Client: The target is the acetyl-CoA carboxylase zinc finger domain-containing protein from Bacillota: MKEKQLSLFKLLKFNKNPDKEIPENIHLEKNQLWCPYCSNIVVFVRDKRLGVKKCPICSITINDYWVKKVNHLV

The starting antibody Fv, numbered sequentially along each chain, is: VH: QVQLVQSGAEVKKPGASVKVSCKASGYDFLNSYMEWVRQAPRQGLEWMGEIFPLYDIVRLNQKFKDRVTMTRDTSTSTVYMELSSLRSEDTAVYYCARDDGELGMGYWGQGTLVTVSS VL: DIVMTQTPLSLSVTPGQPASISCRSSQSLLNGNGYTPLYWYLHKPGQPPQLLIYEVSNRFSGVPDRFSGSGSGTDFTLKISRVEAEDVGVYYCMQARQIPDTFGGGTKVEIK

Co-folded model of the target and the binder:
């Protein structure tokens, strides 16, 4: 299951169409968010160069509209 | 308590490679950047690059891009920095440092002296 | 690369007197998020570098309040209000605004 999800994640990594919802089977822990551009669970970490939290894989920031919308941060 | 323990000093000849390890404990290893900084004798500090261990994402100083490899072993919470095609000017103390993305390099390893001589 | 220029190269201070170290960057360190990734490190002989100041003016945990940072854009200052013997070492500013991260050339602080 992890390998299948990681493979899909890598494929979607270059897709500029963000996810509009988190898949129903996904459970997020307290410190996790869904990255709608990577289609995966990630921990957004503060980037010392940007001064904001971002996805460490694709670099989308926590201030992105779809990051906020799918994770109910707005 | 955050602790970074590096491998011991190395003596190398020009053209060889060196691999320095940095074993981390006391914090969330997977979700913090590990930085590498060196200092040559009578020189200032020089940033070499960083790794984000969870996703194996590496960002390098372009000066070293073709000669530096950064890797990690998540089972032992250890990062590695390998510098190839060594030259005498690579003689330096090499440091690893933990960077949480907010405070900067707050916690440093003890340093590893690498000496390159013929 | 962003060049960081420190002055002076060395500073000899009577114990209890103030010290001031200047750092100038070749381009503004202020980013589009209002963040200025400028840091100060102290490198004492025989020890690894230690973080003193992050984001221009914030003291790292355990750093005495006699250390203060200030500045903006391209011009930054570290001040030590009363230099003590334990403050001896080489001070470095560092920018993390763009890769590669770069340090200033260092300022050696000594007690006279």
């Amino acid at each position: 299951m992890k390998e299948k999800q990681l493979s899909l994640f890598k494929l979607l990594k270059f897709n500029k169409n963000p996810d509009k919802e988190i898949p129903e089977n996904i459970h997020l822990e307290k410190n996790q968010l869904w990255c709608p551009y990577c289609s995966n669970i990630v921990v957004f970490v503060r980037d010392k160069r940007l001064g904001v939290k971002k996805c460490p894989i694709c670099s989308i920031t926590i201030n992105d509209y779809w990051v906020k919308k799918v994770n109910h941060l707005v | 308590q955050v602790q970074l323990v590096q491998s011991g000093a190395e003596v190398k000849k020009p053209g060889a490679s060196v691999k320095v390890s940095c074993k981390a404990s006391g914090y969330d290893f997977l979700n913090s950047y590990m930085e590498w900084v060196r200092q040559a004798p009578r020189q200032g500090l020089e940033w070499m690059g960083e790794i984000f261990p969870l996703y194996d994402i590496v960002r390098l100083n372009q000066k070293f891009k073709d000669r530096v490899t950064m890797t990690r072993d998540t089972s032992t919470s250890t990062v590695y920095m390998e510098l190839s095609s060594l030259r005498s000017e690579d003689t330096a103390v090499y440091y690893c440092a933990r960077d949480d993305g907010e405070l900067g390099m707050g916690y440093w390893g003890q340093g590893t002296l690498v000496t390159v001589s013929s | 690369d962003i060049v960081m220029t420190q002055t002076p190269l060395s500073l000899s201070v009577t114990p209890g007197q103030p010290a001031s170290i200047s750092c100038r960057s070749s381009q503004s360190l202020l980013n589009g998020n209002g963040y200025t990734p400028l840091y100060w490190y102290l490198h004492k002989p025989g020890q690894p570098p230690q973080l003193l100041i992050y984001e221009v003016s914030n003291r790292f945990s355990g750093v005495p309040d006699r250390f203060s940072g200030s500045g903006s854009g391209t011009d930054f200052t570290l001040k030590i209000s009363r230099v003590e013997a334990e403050d001896v070492g080489v001070y470095y500013c560092m920018q993390a605004r763009q890769i590669p991260d770069t340090f200033g050339g260092g300022t050696k602080v000594e007690i006279k």

Consultant: All the structures and changes in binding here are predictions, not measurements.

Client: What does light-chain P37Y do? This CDR-L1 proline only grazes target K48 and R49.

Consultant: It is expected to reduce affinity sharply. The mutant has no reliable modelled pose, so I can only infer that tyrosine is too bulky here or that the loop needs proline's rigidity.

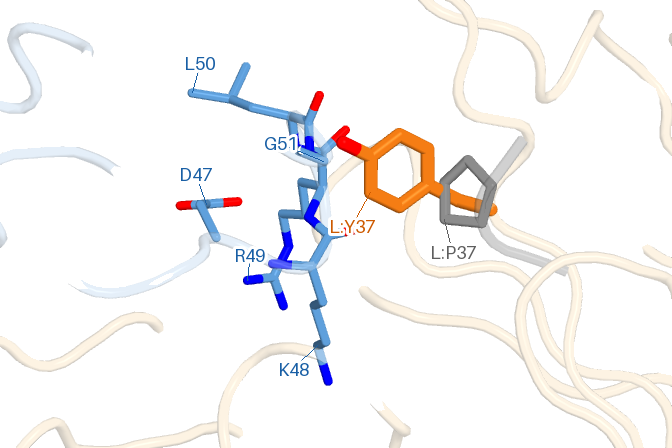
Light-chain P37Y laid onto the parent pose near target K48 and R49, with the old side chain gray, the new one orange and target residues blue. These views use one predicted model apiece and draw its polar contacts as dashes; the description keeps to bonds found in a majority of the models.

Client: In CDR-H2, heavy-chain Y55 hydrogen-bonds to the target's I41 backbone and rests against its V42, P56 and I57. What about Y55D?

Consultant: Expected affinity is about unchanged, so the parent sequence stays. Aspartate gives up those contacts, and some others in the interface go too, but it forms a salt bridge with target K10 that may compensate.

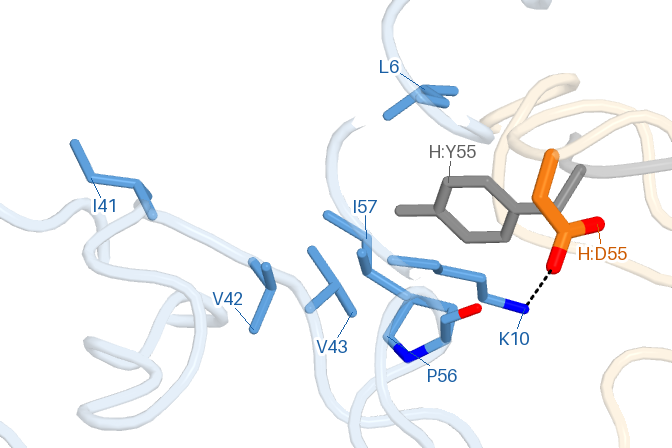
Heavy-chain Y55D with target K10, I41, V42, P56 and I57.

Client: Light-chain Y35, in CDR-L1, lies against target L50 and G51. How does Y35E fare?

Consultant: This swap is expected to reduce affinity. Its pose is uncertain, but a charged side chain probably suits that uncharged patch poorly.

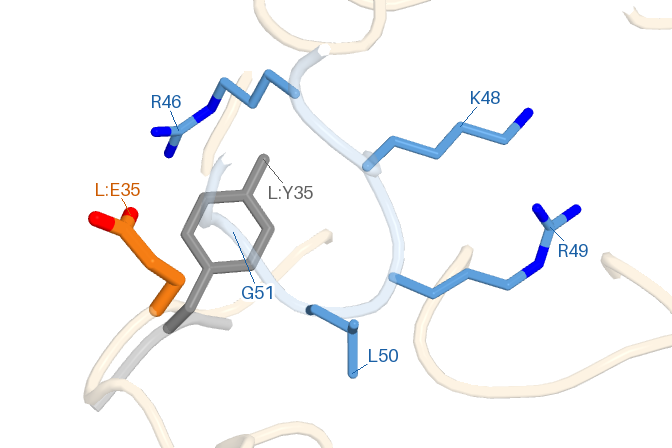
Light-chain Y35E laid onto the parent pose near target L50 and G51.

Client: And heavy-chain E50W, where the CDR-H2 glutamate forms a salt bridge with target R49?

Consultant: A large reduction in affinity is expected. No dependable pose emerges, though removing arginine's charge partner and adding a bulky ring is a plausible cause.

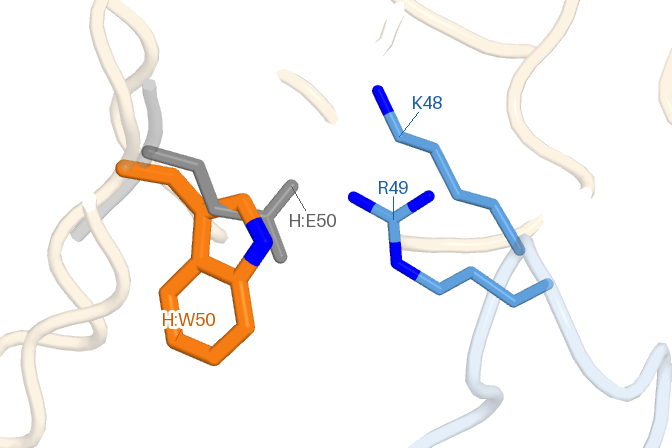
Heavy-chain E50W with target K48 and R49.

Client: What if light-chain Y35V replaces the ring lying against target L50 and G51?

Consultant: That is expected to enhance affinity, and the mutant becomes the parent sequence. Valine keeps the contact with target G51, while light-chain E55 in CDR-L2 gains a salt bridge with target R46. A compact nonpolar side chain may let the target loop settle more favorably.

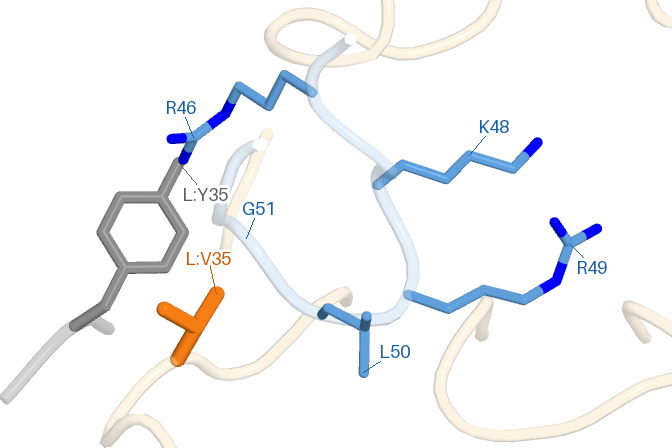
Light-chain Y35V with target R46, L50 and G51.

Client: Light-chain D101 in CDR-L3 makes salt bridges with target K48 and R49. What happens with D101I?

Consultant: Affinity is expected to fall steeply. The new contacts cannot be placed with confidence, but isoleucine has no charge and probably leaves those basic side chains short of a partner.

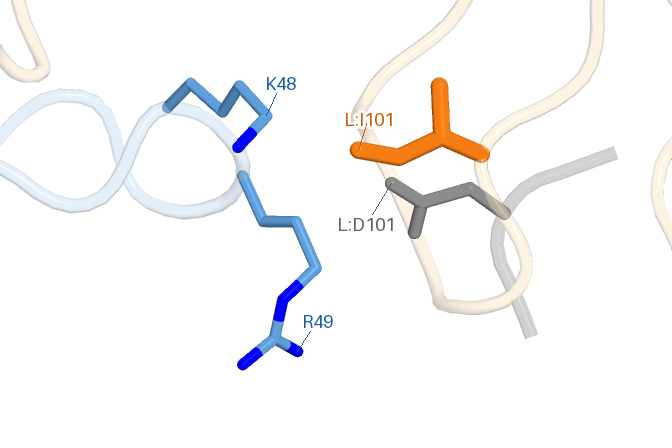
Light-chain D101I with target K48 and R49.

Client: In CDR-H3, the backbone of heavy-chain G101 hydrogen-bonds to target R46 and to the target's K48 backbone. What does G101A do?

Consultant: It is expected to reduce affinity. Alanine touches target R46 but loses those hydrogen bonds, and heavy-chain Y55 loses contact with target V42. Glycine may permit a backbone shape that is needed for close pairing with the target.

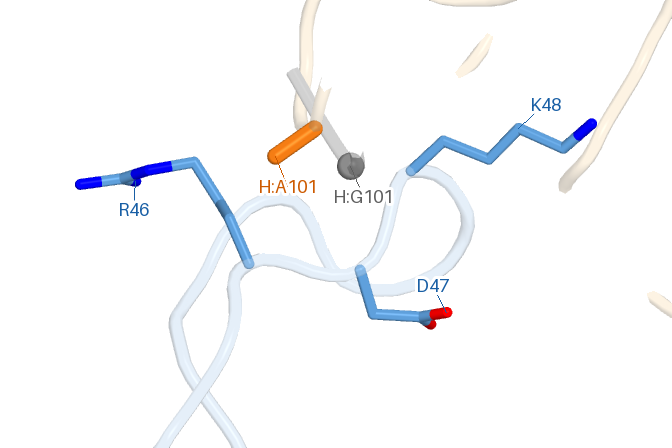
Heavy-chain G101A with target R46, D47 and K48.

Client: How about heavy-chain I57V? That CDR-H2 isoleucine sits against the target's P56 and I57.

Consultant: Enhanced affinity is expected, so the swap joins the parent sequence. The shorter valine only brushes target K10, P56 and I57, and the contacts do not explain the gain.

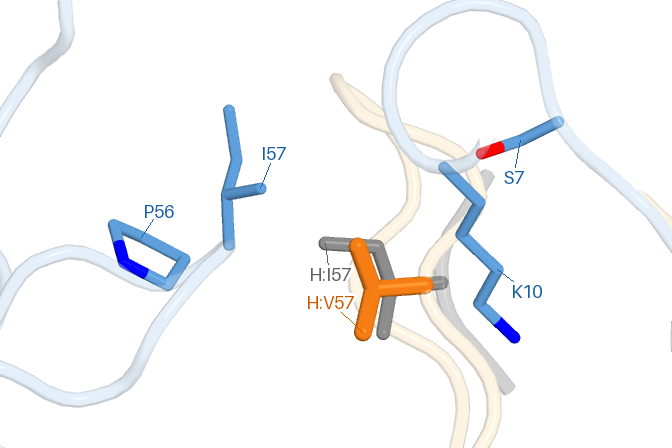
Heavy-chain I57V with target K10, P56 and I57.

Client: Heavy-chain N31, in CDR-H1, now makes only glancing contact with target V43 and V45. What comes of N31T?

Consultant: This one is expected to enhance affinity greatly, and it is carried forward. Threonine's own contact is just as light, but heavy-chain L54 now meets target V43, and heavy-chain V57 closes onto target I57. The benefit may be indirect, through better seating of the neighboring CDR-H2.

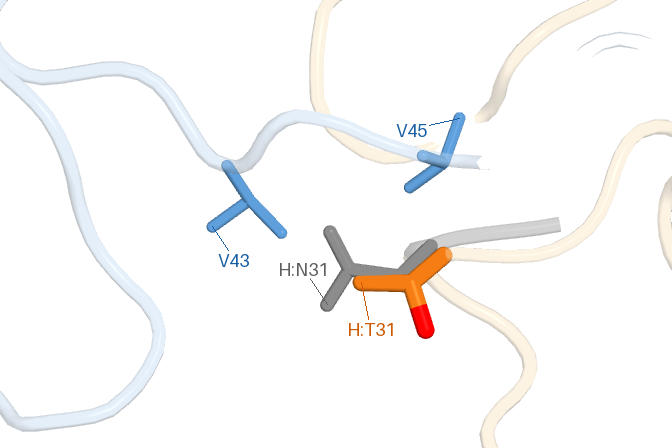
Heavy-chain N31T with target V43 and V45.

Client: Heavy-chain F52 in CDR-H2 nestles against target V45 and P56. What is the prediction for F52R?

Consultant: Expected affinity drops markedly. Arginine still touches target V45 and hydrogen-bonds to the target's R46 backbone, but the P56 contact goes, as does the backbone bond between heavy-chain G101 and target K48. Gains elsewhere apparently cannot replace an aromatic ring on this nonpolar patch.

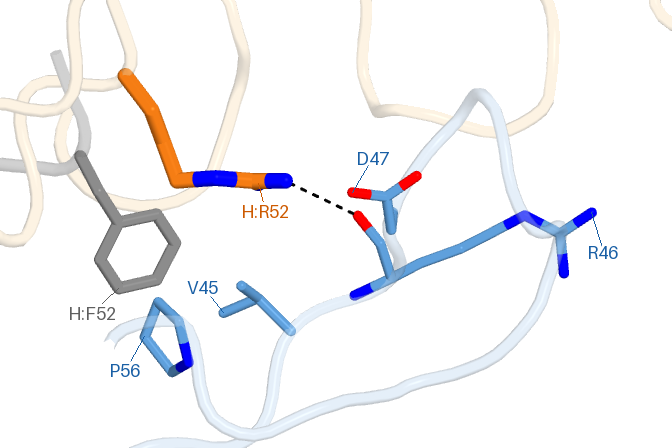
Heavy-chain F52R with target V45, R46 and P56.

Client: And heavy-chain E102P, at a CDR-H3 glutamate that leans on target R46?

Consultant: The swap is expected to reduce affinity. Proline still touches target R46, but heavy-chain G101 loses its hydrogen bonds to the target and light-chain E55 loses its salt bridge. Proline's constrained backbone probably distorts the loop.

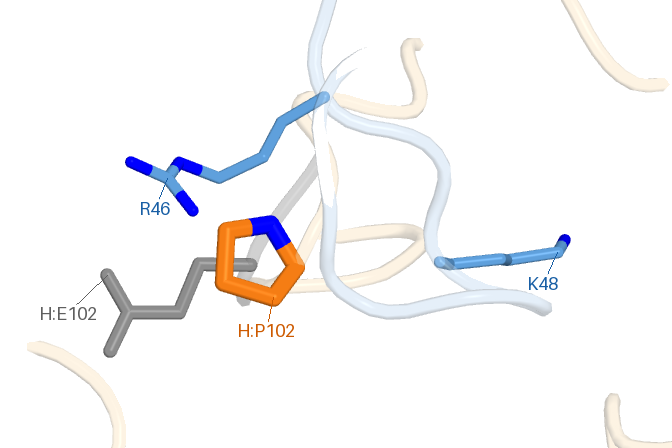
Heavy-chain E102P with target R46 and K48.

Client: What about heavy-chain G101Q, at the glycine whose backbone bonds to target R46 and K48?

Consultant: Reduced affinity is expected. Glutamine lies against both residues, keeps the bond to target R46 and reaches the target's K48 backbone with its side chain. Like alanine, though, it loses the backbone-to-backbone bond, which suggests that this pairing matters more than added contact.

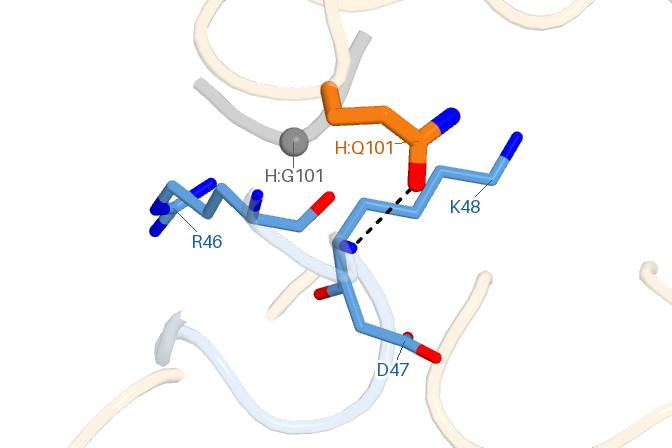
Heavy-chain G101Q with target R46, D47 and K48.

Client: Heavy-chain Y55 currently covers target V42, P56 and I57 and hydrogen-bonds to the target's V43 backbone. How does Y55R compare?

Consultant: It is expected to reduce affinity severely. Arginine hydrogen-bonds to target S59 but sits near the target's positive K10. The pose shifts, and heavy-chain F52, L54 and V57 lose their respective contacts with target V45, V43 and I57. Charge repulsion could explain why arginine is costly where aspartate is tolerated.

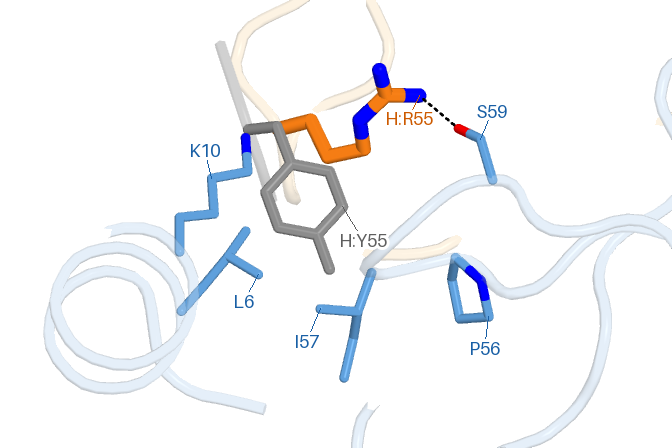
Heavy-chain Y55R near target K10, P56, I57 and S59, with the parent laid onto the new pose.

Client: Light-chain N33 in CDR-L1 hydrogen-bonds to the target's L50 backbone and touches its V52. What does N33I bring?

Consultant: Affinity is expected to decline. Isoleucine rests on target G51 and V52, but its side chain cannot hydrogen-bond, and the extra packing seems a poor trade.

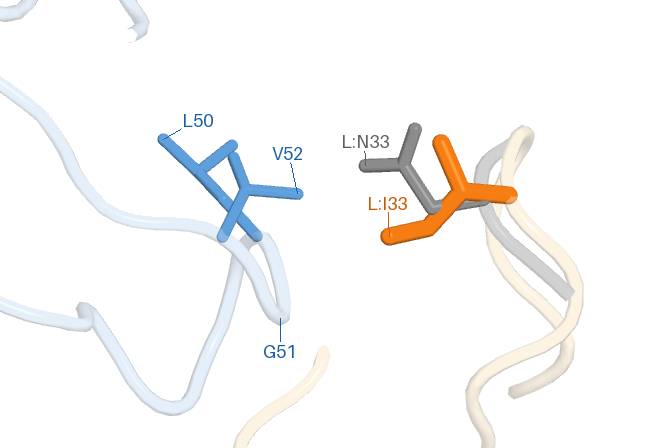
Light-chain N33I with target L50, G51 and V52.

Client: Heavy-chain D100, in CDR-H3, hardly reaches target R46. What about D100E?

Consultant: That is expected to reduce affinity. Glutamate finds no lasting target contact, while the hydrogen bonds of heavy-chain G101 and the salt bridge from light-chain E55 to target R46 disappear. The shorter aspartate may help hold the loop in shape.

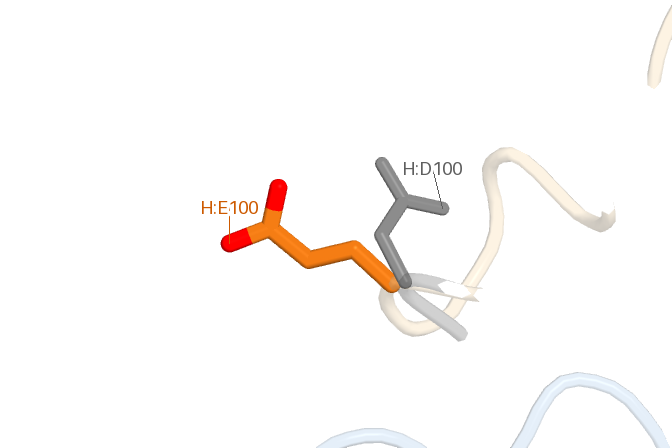
Heavy-chain D100E, with no target residue near enough to draw.

Client: In CDR-H1, heavy-chain E35 forms a salt bridge with target K48. How does E35Y turn out?

Consultant: The mutant is expected to have much lower affinity. Tyrosine touches and hydrogen-bonds to target K48, and heavy-chain E50 gains a salt bridge to that lysine, but heavy-chain D99 and G101 lose their hold on it. A large neutral ring likely disrupts the acidic cluster around the lysine.

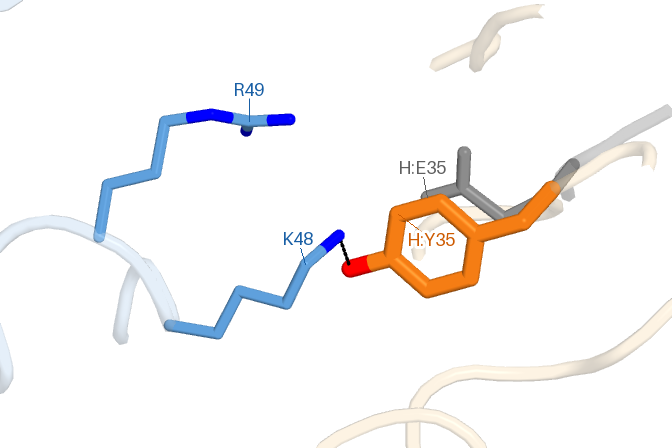
Heavy-chain E35Y with target K48 and R49.

Client: Heavy-chain D56 in CDR-H2 sits near target E3, which is also negative. What does D56G do?

Consultant: It is expected to leave affinity much the same, and it is not kept. Glycine makes no stable target contact, so the repulsion it removes is perhaps minor.

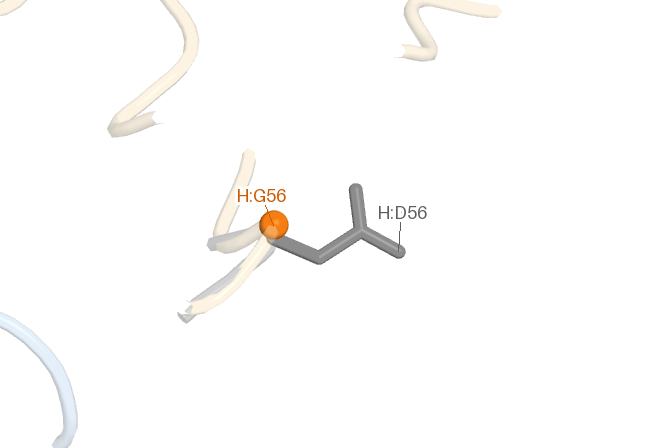
Heavy-chain D56G, with the parent laid onto the new pose and no target residue near enough to draw.

Client: And light-chain D101E, at the aspartate that pairs with target K48 and R49?

Consultant: This swap is expected to reduce affinity. Glutamate keeps the salt bridges, so the contacts alone do not explain the loss. Its extra length may strain the fit.

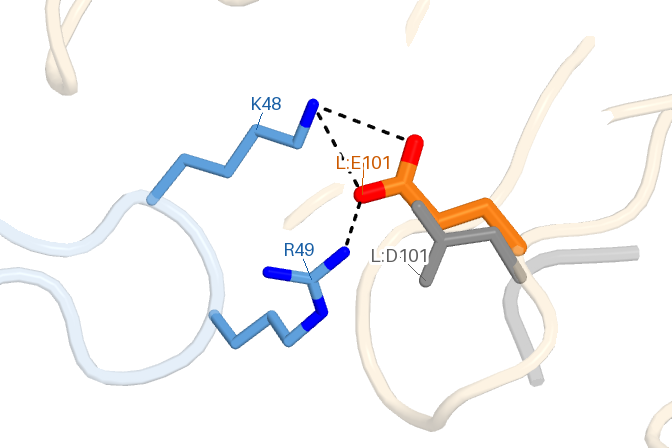
Light-chain D101E with target K48 and R49.

Client: Which sequence comes out best overall?

Consultant: The one with light-chain Y35V + heavy-chain I57V + heavy-chain N31T, which together are expected to enhance affinity greatly over the start: VH: QVQLVQSGAEVKKPGASVKVSCKASGYDFLTSYMEWVRQAPRQGLEWMGEIFPLYDVVRLNQKFKDRVTMTRDTSTSTVYMELSSLRSEDTAVYYCARDDGELGMGYWGQGTLVTVSS VL: DIVMTQTPLSLSVTPGQPASISCRSSQSLLNGNGVTPLYWYLHKPGQPPQLLIYEVSNRFSGVPDRFSGSGSGTDFTLKISRVEAEDVGVYYCMQARQIPDTFGGGTKVEIK

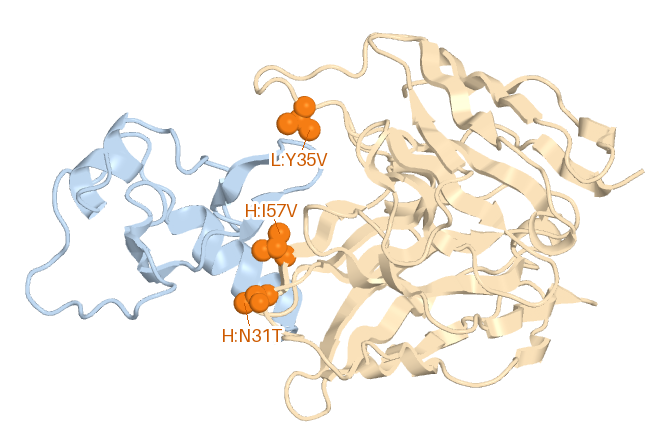
The whole final complex, with the target pale blue, the binder pale orange and side chains that differ from the start as orange spheres.

Client: What does this target want from a binder?

Consultant: The predictions favor acidic side chains around the target's basic stretch. Heavy-chain E35 and D99 pair with target K48, heavy-chain E50 with target R49, and light-chain D101, preferably as aspartate, with both. Light-chain E55 pairs with target R46. Hydrogen bonds to the target's backbone also appear to matter, favoring glycine at heavy-chain 101 and asparagine at light-chain 33.

On the target's nonpolar patch of V42, V43, V45, P56 and I57, the predictions favor aromatic and aliphatic packing from heavy-chain F52, L54, Y55 and V57, although aspartate is tolerated at 55. Small branched residues do well at light-chain 35 and heavy-chain 31 and 57.

They argue against replacing the central acids with bulky neutral residues, against arginine at heavy-chain 52 or 55, and against glutamate at light-chain 35 or tyrosine at light-chain 37. They also favor leaving heavy-chain 100 to 102 alone, since every swap tried there costs the backbone pairing with target K48.